# Fitting a nanobody to a bacterial DUF2442 protein

The nanobody in this example covers a surface of a bacterial DUF2442 domain-containing protein where helices and loops meet. Phenylalanine, leucine and valine side chains form a hydrophobic patch there, bordered by acidic residues and exposed backbone.

Target sequence: MLHIKSAEYVVDYKIWVAFDDGTSGEVDLDGVLSGPVFEPLKDIAVFRKVSVDPELETVVWPNGADLAPEFLKGLHNEQMQQVPKMHG

Starting nanobody sequence: QVQLVESGGGLVQAGGSLRLSCAASGFPFEFLVVGWYRQAPGKQRELVAAINAGDITDYADFVEGRFTISRGNAKNTVYLQMNSLSVEDTAVYYCATSLSFKLRGDYQLWGQGTQVTVSS

All structures and changes in binding described here come from computation, not measurement. Residues are numbered sequentially along each chain, without an antibody numbering scheme.

At the start, the binder's CDR1 loop lies along the target helix bearing Phe71, Gly74, Leu75 and Glu78. CDR2 meets target Glu70, while CDR3 reaches target Val37, Phe38, Leu56 and the loop from Asp66 to Ala68. Each design is built on, and compared with, the baseline, meaning the best sequence up to that point.

## Design 1: F101W

With F101W introduced, the predicted affinity of the binder for the target falls. In CDR3, Phe101 rests against target Leu56 and Ala68, and its backbone hydrogen-bonds to target Asp66. The variant cannot be placed reliably on the target, so crowding by the larger indole ring is only a possible explanation. Phe101 stays.

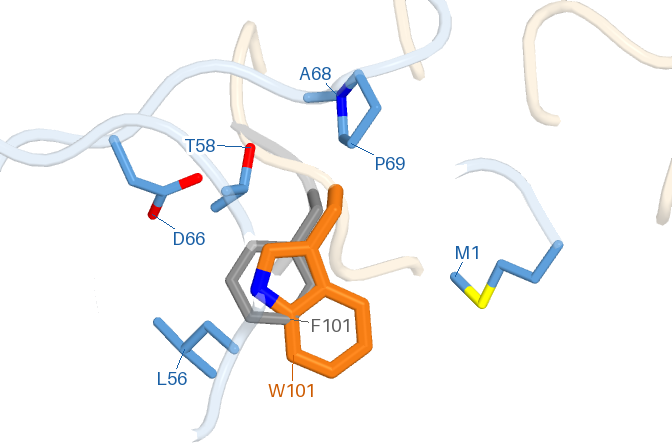
F101W is shown near target Leu56, Asp66 and Ala68, with the old side chain gray, the new one orange and target residues blue. In every panel, a dashed line is a polar contact in that particular model; the description keeps to bonds found in a majority of the models.

## Design 2: P28K

For P28K, the direction of predicted binding is downward. Pro28 in CDR1 contacts target Glu78. A lysine could in principle pair with that carboxylate, but no dependable structure emerges to support such a pairing or explain the loss. The baseline is unchanged.

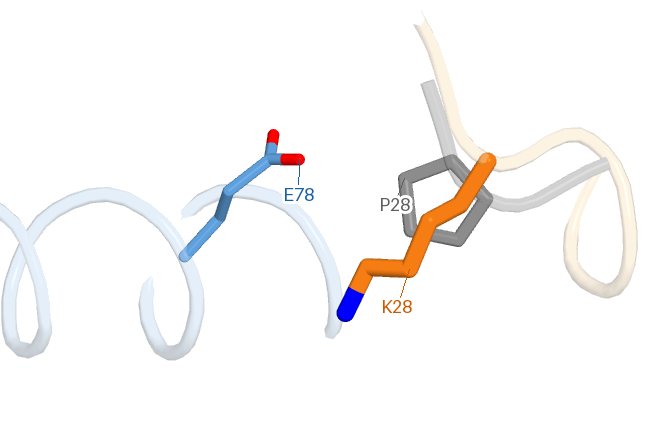
P28K is shown beside target Glu78.

## Design 3: L99Y+S100H

Think of L99Y+S100H as a large downgrade to predicted binding. Binder Leu99 sits among target Phe38, Leu67 and Phe71 and shares a backbone hydrogen bond with target Ala68. Its neighbor Ser100 hydrogen-bonds to target Asp66. Both replacements add bulk and may overfill this region, but the variant's placement is uncertain and their effects cannot be separated. Neither is kept.

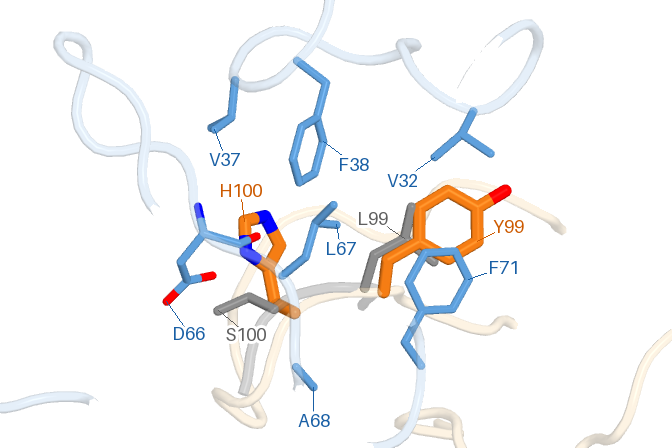
L99Y+S100H is shown with target Phe38, Asp66, Leu67 and Phe71.

## Design 4: S100D

For S100D, the model expects binding to fall sharply. The mutation replaces the hydroxyl that bonds to target Asp66 with a carboxylate. Although the new complex is poorly defined, a lost hydrogen bond and repulsion between like charges are reasonable inferences. The binder retains Ser100.

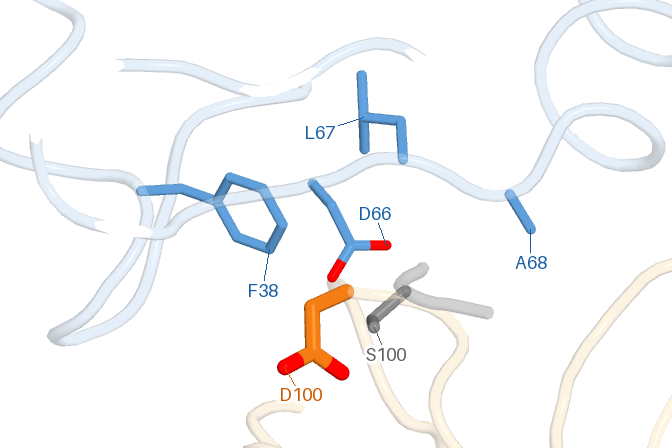
S100D is overlaid on the earlier design's pose, near target Asp66, Leu67 and Ala68.

## Design 5: G54P+S100D

The takeaway for G54P+S100D is that predicted binding deteriorates greatly. Gly54 in CDR2 only grazes target Met1, and proline would restrict the backbone there. No reliable complex results. S100D is already damaging alone, so this discarded pair says little about G54P beyond its failure to compensate.

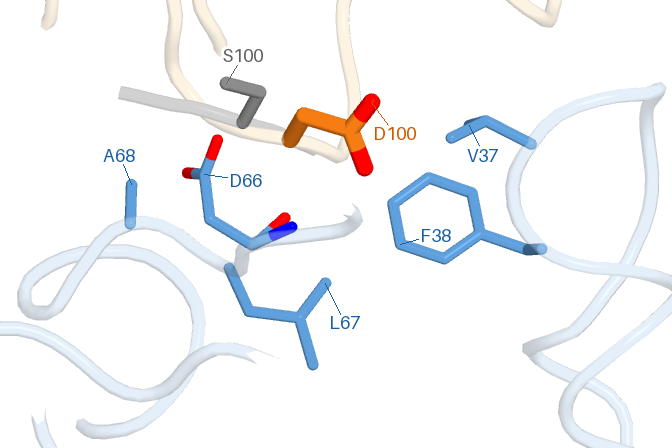
The S100D mutation of this pair is overlaid on the earlier design's pose, near target Phe38 and Asp66.

## Design 6: F27I+L32Q

With F27I+L32Q introduced, computed affinity drops steeply. Binder Phe27 spans target Phe71, Gly74, Leu75 and Glu78, and binder Leu32 also contacts Phe71. Isoleucine offers less surface than the ring, while glutamine brings a polar amide to a nonpolar contact. The pair may loosen CDR1 from the helix, though the new contacts cannot be assigned. The starting sequence remains the baseline.

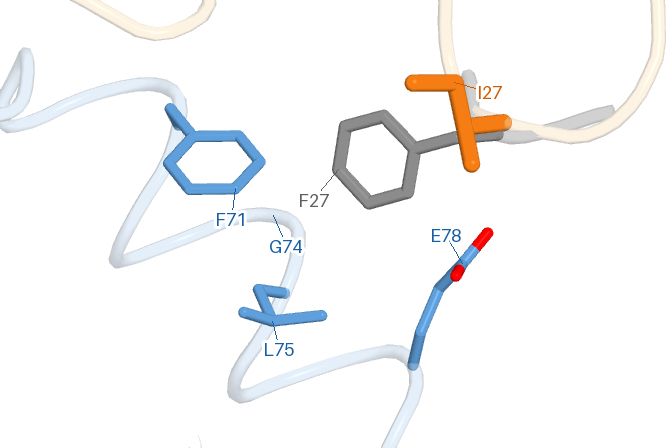
F27I is overlaid on the earlier design's pose, beside target Phe71, Gly74, Leu75 and Glu78.

## Design 7: L99I

For L99I, the direction of predicted binding is upward. Like the leucine it replaces, binder Ile99 contacts target Phe38, Leu67 and Phe71 and makes the backbone hydrogen bond with Ala68. Since the partners are identical, they do not explain the gain. Branching closer to the backbone may fit the hydrophobic cluster better or favor the extended conformation suited to backbone pairing. This design becomes the baseline.

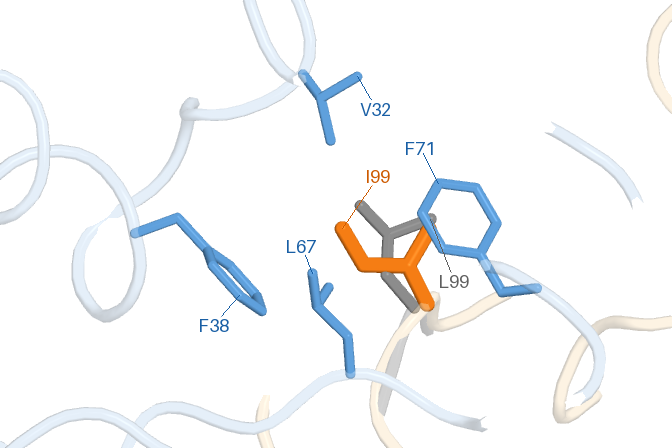
L99I is shown among target Val32, Phe38, Leu67 and Phe71.

## Design 8: I99L+D106Y

Think of I99L+D106Y as a major downgrade to modelled binding. Binder Leu99 keeps the same partners, and Tyr106 reaches target Pro36 as well as Val37, which Asp106 already touched. Elsewhere, binder Phe27 loses target Glu78, and binder Lys102 loses both its hydrogen bond to the target Gly64 backbone and its packing against Asp66. Undoing L99I probably contributes, and these distant losses may add to the cost. The pair is dropped.

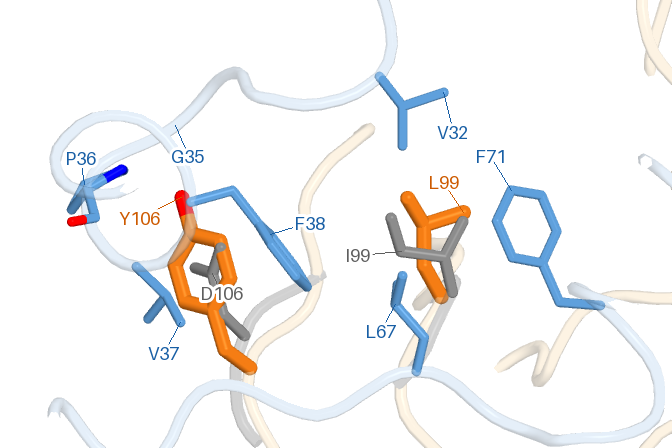
I99L+D106Y is shown with target Pro36, Val37, Phe38, Leu67 and Phe71.

## Design 9: I99Y+D106S

For I99Y+D106S, the model expects a large fall in binding. Binder Tyr99 keeps target Leu67, Phe71 and the Ala68 hydrogen bond, but exchanges Phe38 for Val32. Binder Ser106 still touches target Val37. The shift suggests that a long, polar-tipped ring fits the cluster poorly, although the serine may share the blame. The baseline stands.

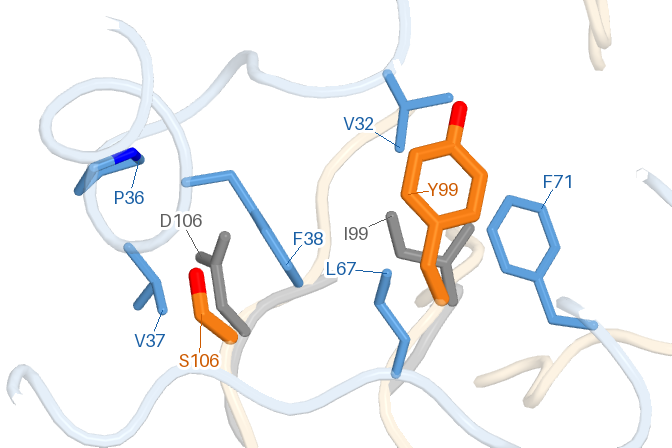
I99Y+D106S is shown with target Val32, Val37, Phe38, Leu67 and Phe71.

## Design 10: F31M+A53G

The takeaway for F31M+A53G is that computed binding deteriorates. In the baseline, binder Phe31 lies against target Glu70 and Gly74, and binder Ala53 also meets Glu70. Met31 merely brushes the helix, and Gly53 makes no lasting contact. A glycine in a helix leaves a flat patch that an aromatic ring can cover, so reduced packing there and at Glu70 is a plausible cause. Neither mutation is retained.

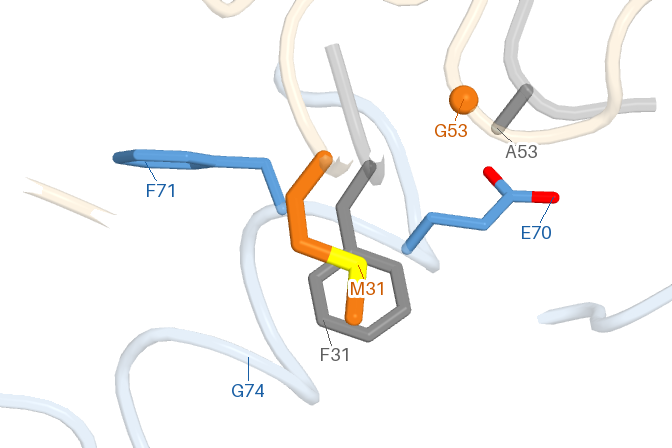
F31M+A53G is shown beside target Glu70, Phe71 and Gly74.

## Design 11: S100P

With S100P introduced, predicted affinity falls sharply. Proline has no hydroxyl to offer target Asp66, and it may distort CDR3 between two residues whose backbones bond to the target. Both explanations are inferences, since the variant has no well-defined placement. The binder keeps Ser100.

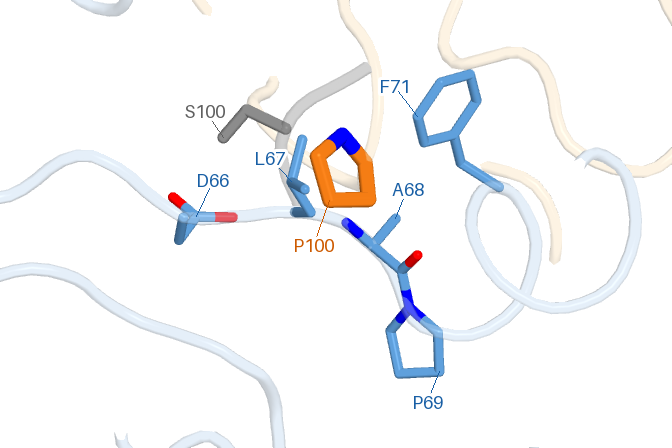
S100P is overlaid on the earlier design's pose, near target Asp66, Leu67 and Ala68.

## Design 12: F27M+A53Y

For F27M+A53Y, predicted binding moves steeply downward. Binder Tyr53 keeps alanine's contact with target Glu70, adds a hydrogen bond to it, and reaches target Met1 and Ala68. Binder Met27, however, maintains none of phenylalanine's contacts along the helix. The loss in CDR1 may outweigh the additions in CDR2, or the tyrosine may itself displace the binder. The pair is set aside.

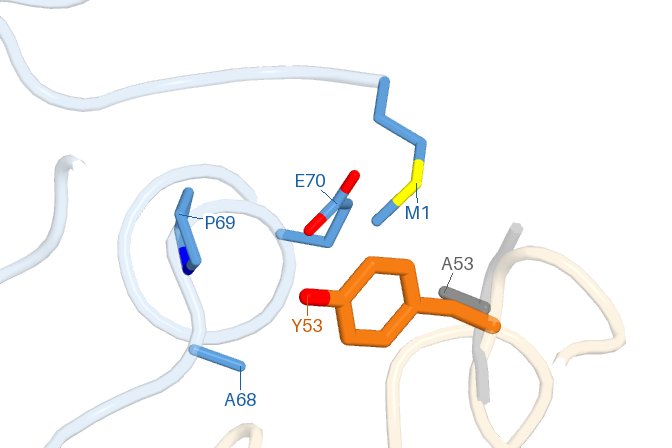
A53Y is shown with target Met1, Ala68, Pro69 and Glu70.

## Design 13: F101A+D106E

Think of F101A+D106E as an upgrade to predicted binding. Binder Ala101 gives up target Leu56 but preserves the Ala68 contact and the backbone hydrogen bond to Asp66. Binder Glu106, one methylene longer than aspartate, now lies along target Gly35, Pro36 and Val37 and hydrogen-bonds to the Val37 backbone. Binder Phe27 meanwhile loses target Glu78. Longer reach at 106, reduced bulk at 101, or both could explain the gain. Both mutations enter the baseline.

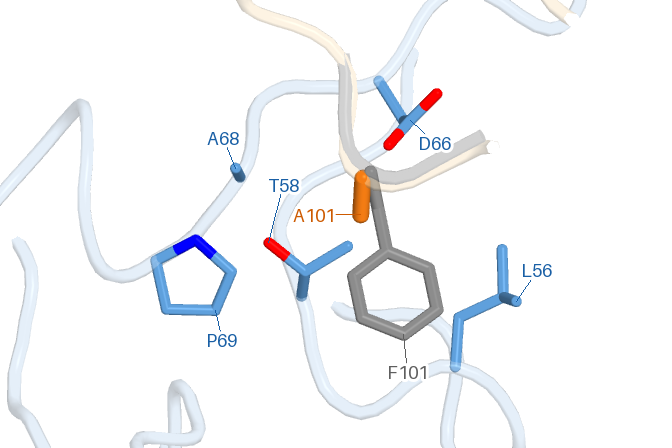
F101A is shown with target Leu56, Asp66 and Ala68.

## Design 14: L32E+S100Y

For L32E+S100Y, the model expects binding to fall a long way. In the binder, a charged side chain replaces the leucine against target Phe71, and a bulky ring replaces the serine bonded to target Asp66. Either could be disruptive, but there is no trustworthy structure to show how. The baseline is unchanged.

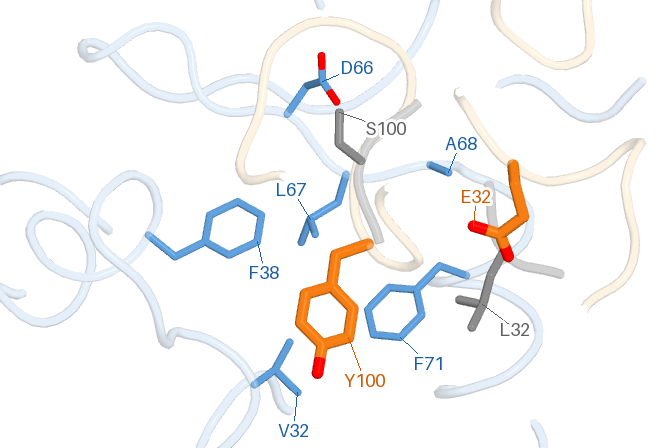
L32E+S100Y is shown with target Phe38, Asp66, Leu67 and Phe71.

## Design 15: P28L+F31Y

The takeaway for P28L+F31Y is that predicted binding improves. Binder Pro28 has no persistent contact in the current baseline, whereas Leu28 reaches target Gly74 and Leu75. Binder Tyr31 preserves the aromatic contact with target Glu70 and Gly74. Added hydrophobic packing on the helix is a plausible explanation, though neither mutation is tested alone. Both are carried forward.

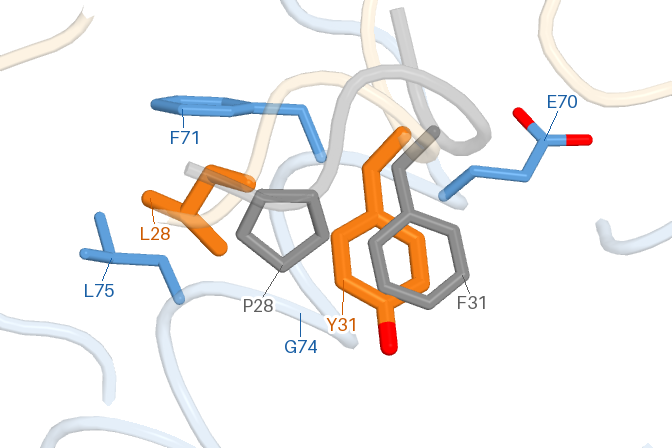
P28L+F31Y is shown along target Glu70, Phe71, Gly74 and Leu75.

## Design 16: E106D+Q108Y

With E106D+Q108Y introduced, modelled affinity falls. Shortening binder Glu106 removes its contacts with target Pro36 and Val37, including the backbone hydrogen bond. Binder Tyr108 settles against target Val37 and Phe38, where glutamine only skimmed Ser34 and Phe38. The result is consistent with glutamate's reach mattering, but a cost from the tyrosine cannot be excluded. The pair is not kept.

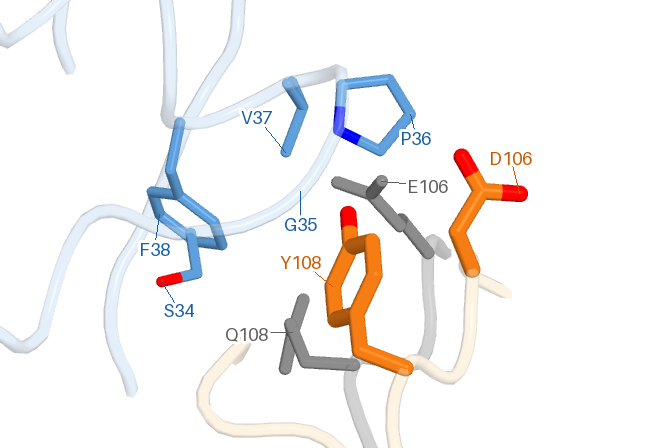
E106D+Q108Y is shown with target Ser34, Pro36, Val37 and Phe38.

## Design 17: I56W

For I56W, predicted binding shows no clear movement in either direction. Both side chains at this CDR2 position contact only target Met1, so the larger ring finds no additional partner. The baseline retains Ile56.

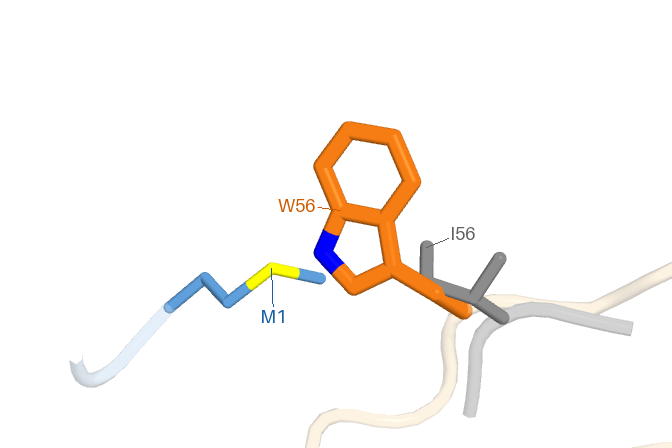
I56W is shown beside target Met1.

## Design 18: K102R

Think of K102R as a roughly neutral mutation for predicted binding. Like lysine, binder Arg102 lies against target Asp66, forms a salt bridge with it and hydrogen-bonds to the target Gly64 backbone. An added contact with target Leu56 brings no evident benefit. Either long, positive side chain appears to serve, and Lys102 stays.

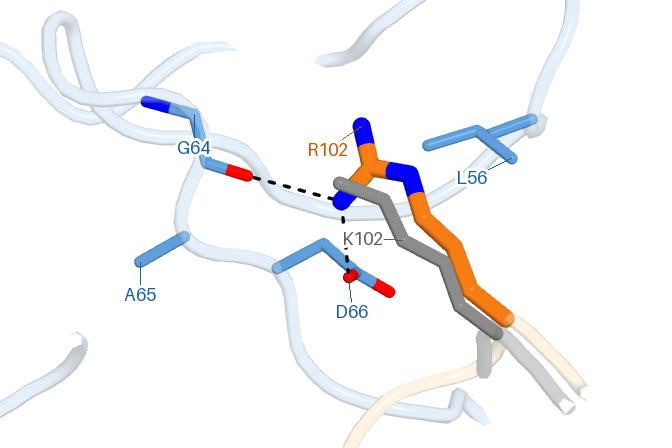
K102R is shown with target Leu56, Gly64 and Asp66.

## What the target asks of a binder

The best sequence overall is design 15, which carries P28L+F31Y+L99I+F101A+D106E. It is predicted to bind far better than the starting nanobody, and its interface is modelled with confidence.

Final nanobody sequence: QVQLVESGGGLVQAGGSLRLSCAASGFLFEYLVVGWYRQAPGKQRELVAAINAGDITDYADFVEGRFTISRGNAKNTVYLQMNSLSVEDTAVYYCATSISAKLRGEYQLWGQGTQVTVSS

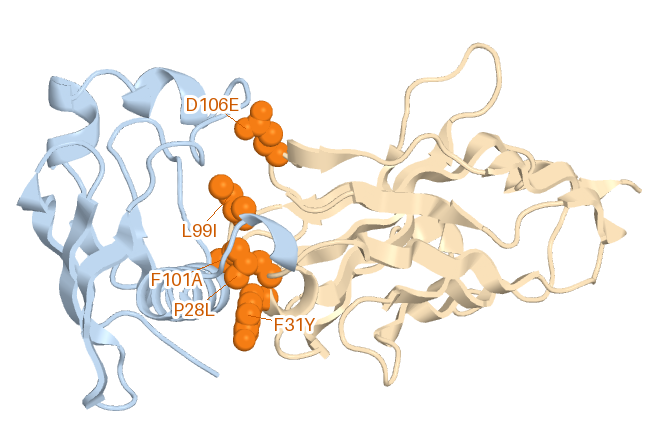
The final complex is shown with the target pale blue, the binder pale orange and the side chains that differ from the start as orange spheres.

In CDR3, the predictions favor isoleucine at 99 for the cluster of target Phe38, Leu67 and Phe71, with its backbone paired to Ala68. Target Asp66 is engaged by a small hydroxyl at binder position 100, the backbone of 101 and a positive side chain at 102. Alanine at 101 is favored together with glutamate at 106, which reaches the target Val37 backbone.

Along the target helix, the predictions favor nonpolar and aromatic CDR1 side chains. In the final model, binder Phe27 meets target Glu78, Leu28 covers target Gly74 and Leu75, Tyr31 lies over target Glu70 and Gly74, and Leu32 touches target Phe71. These preferences rest mostly on paired mutations. In CDR2, Ala53 contacts target Glu70, and position 56 accepts isoleucine or tryptophan.

The predictions argue most strongly against replacing binder Ser100, particularly with aspartate or proline. They also disfavor tryptophan at 101 and lysine at 28 and, on the less direct evidence of pairs, tyrosine at 99, polar residues at 32 and loss of the rings at 27 and 31.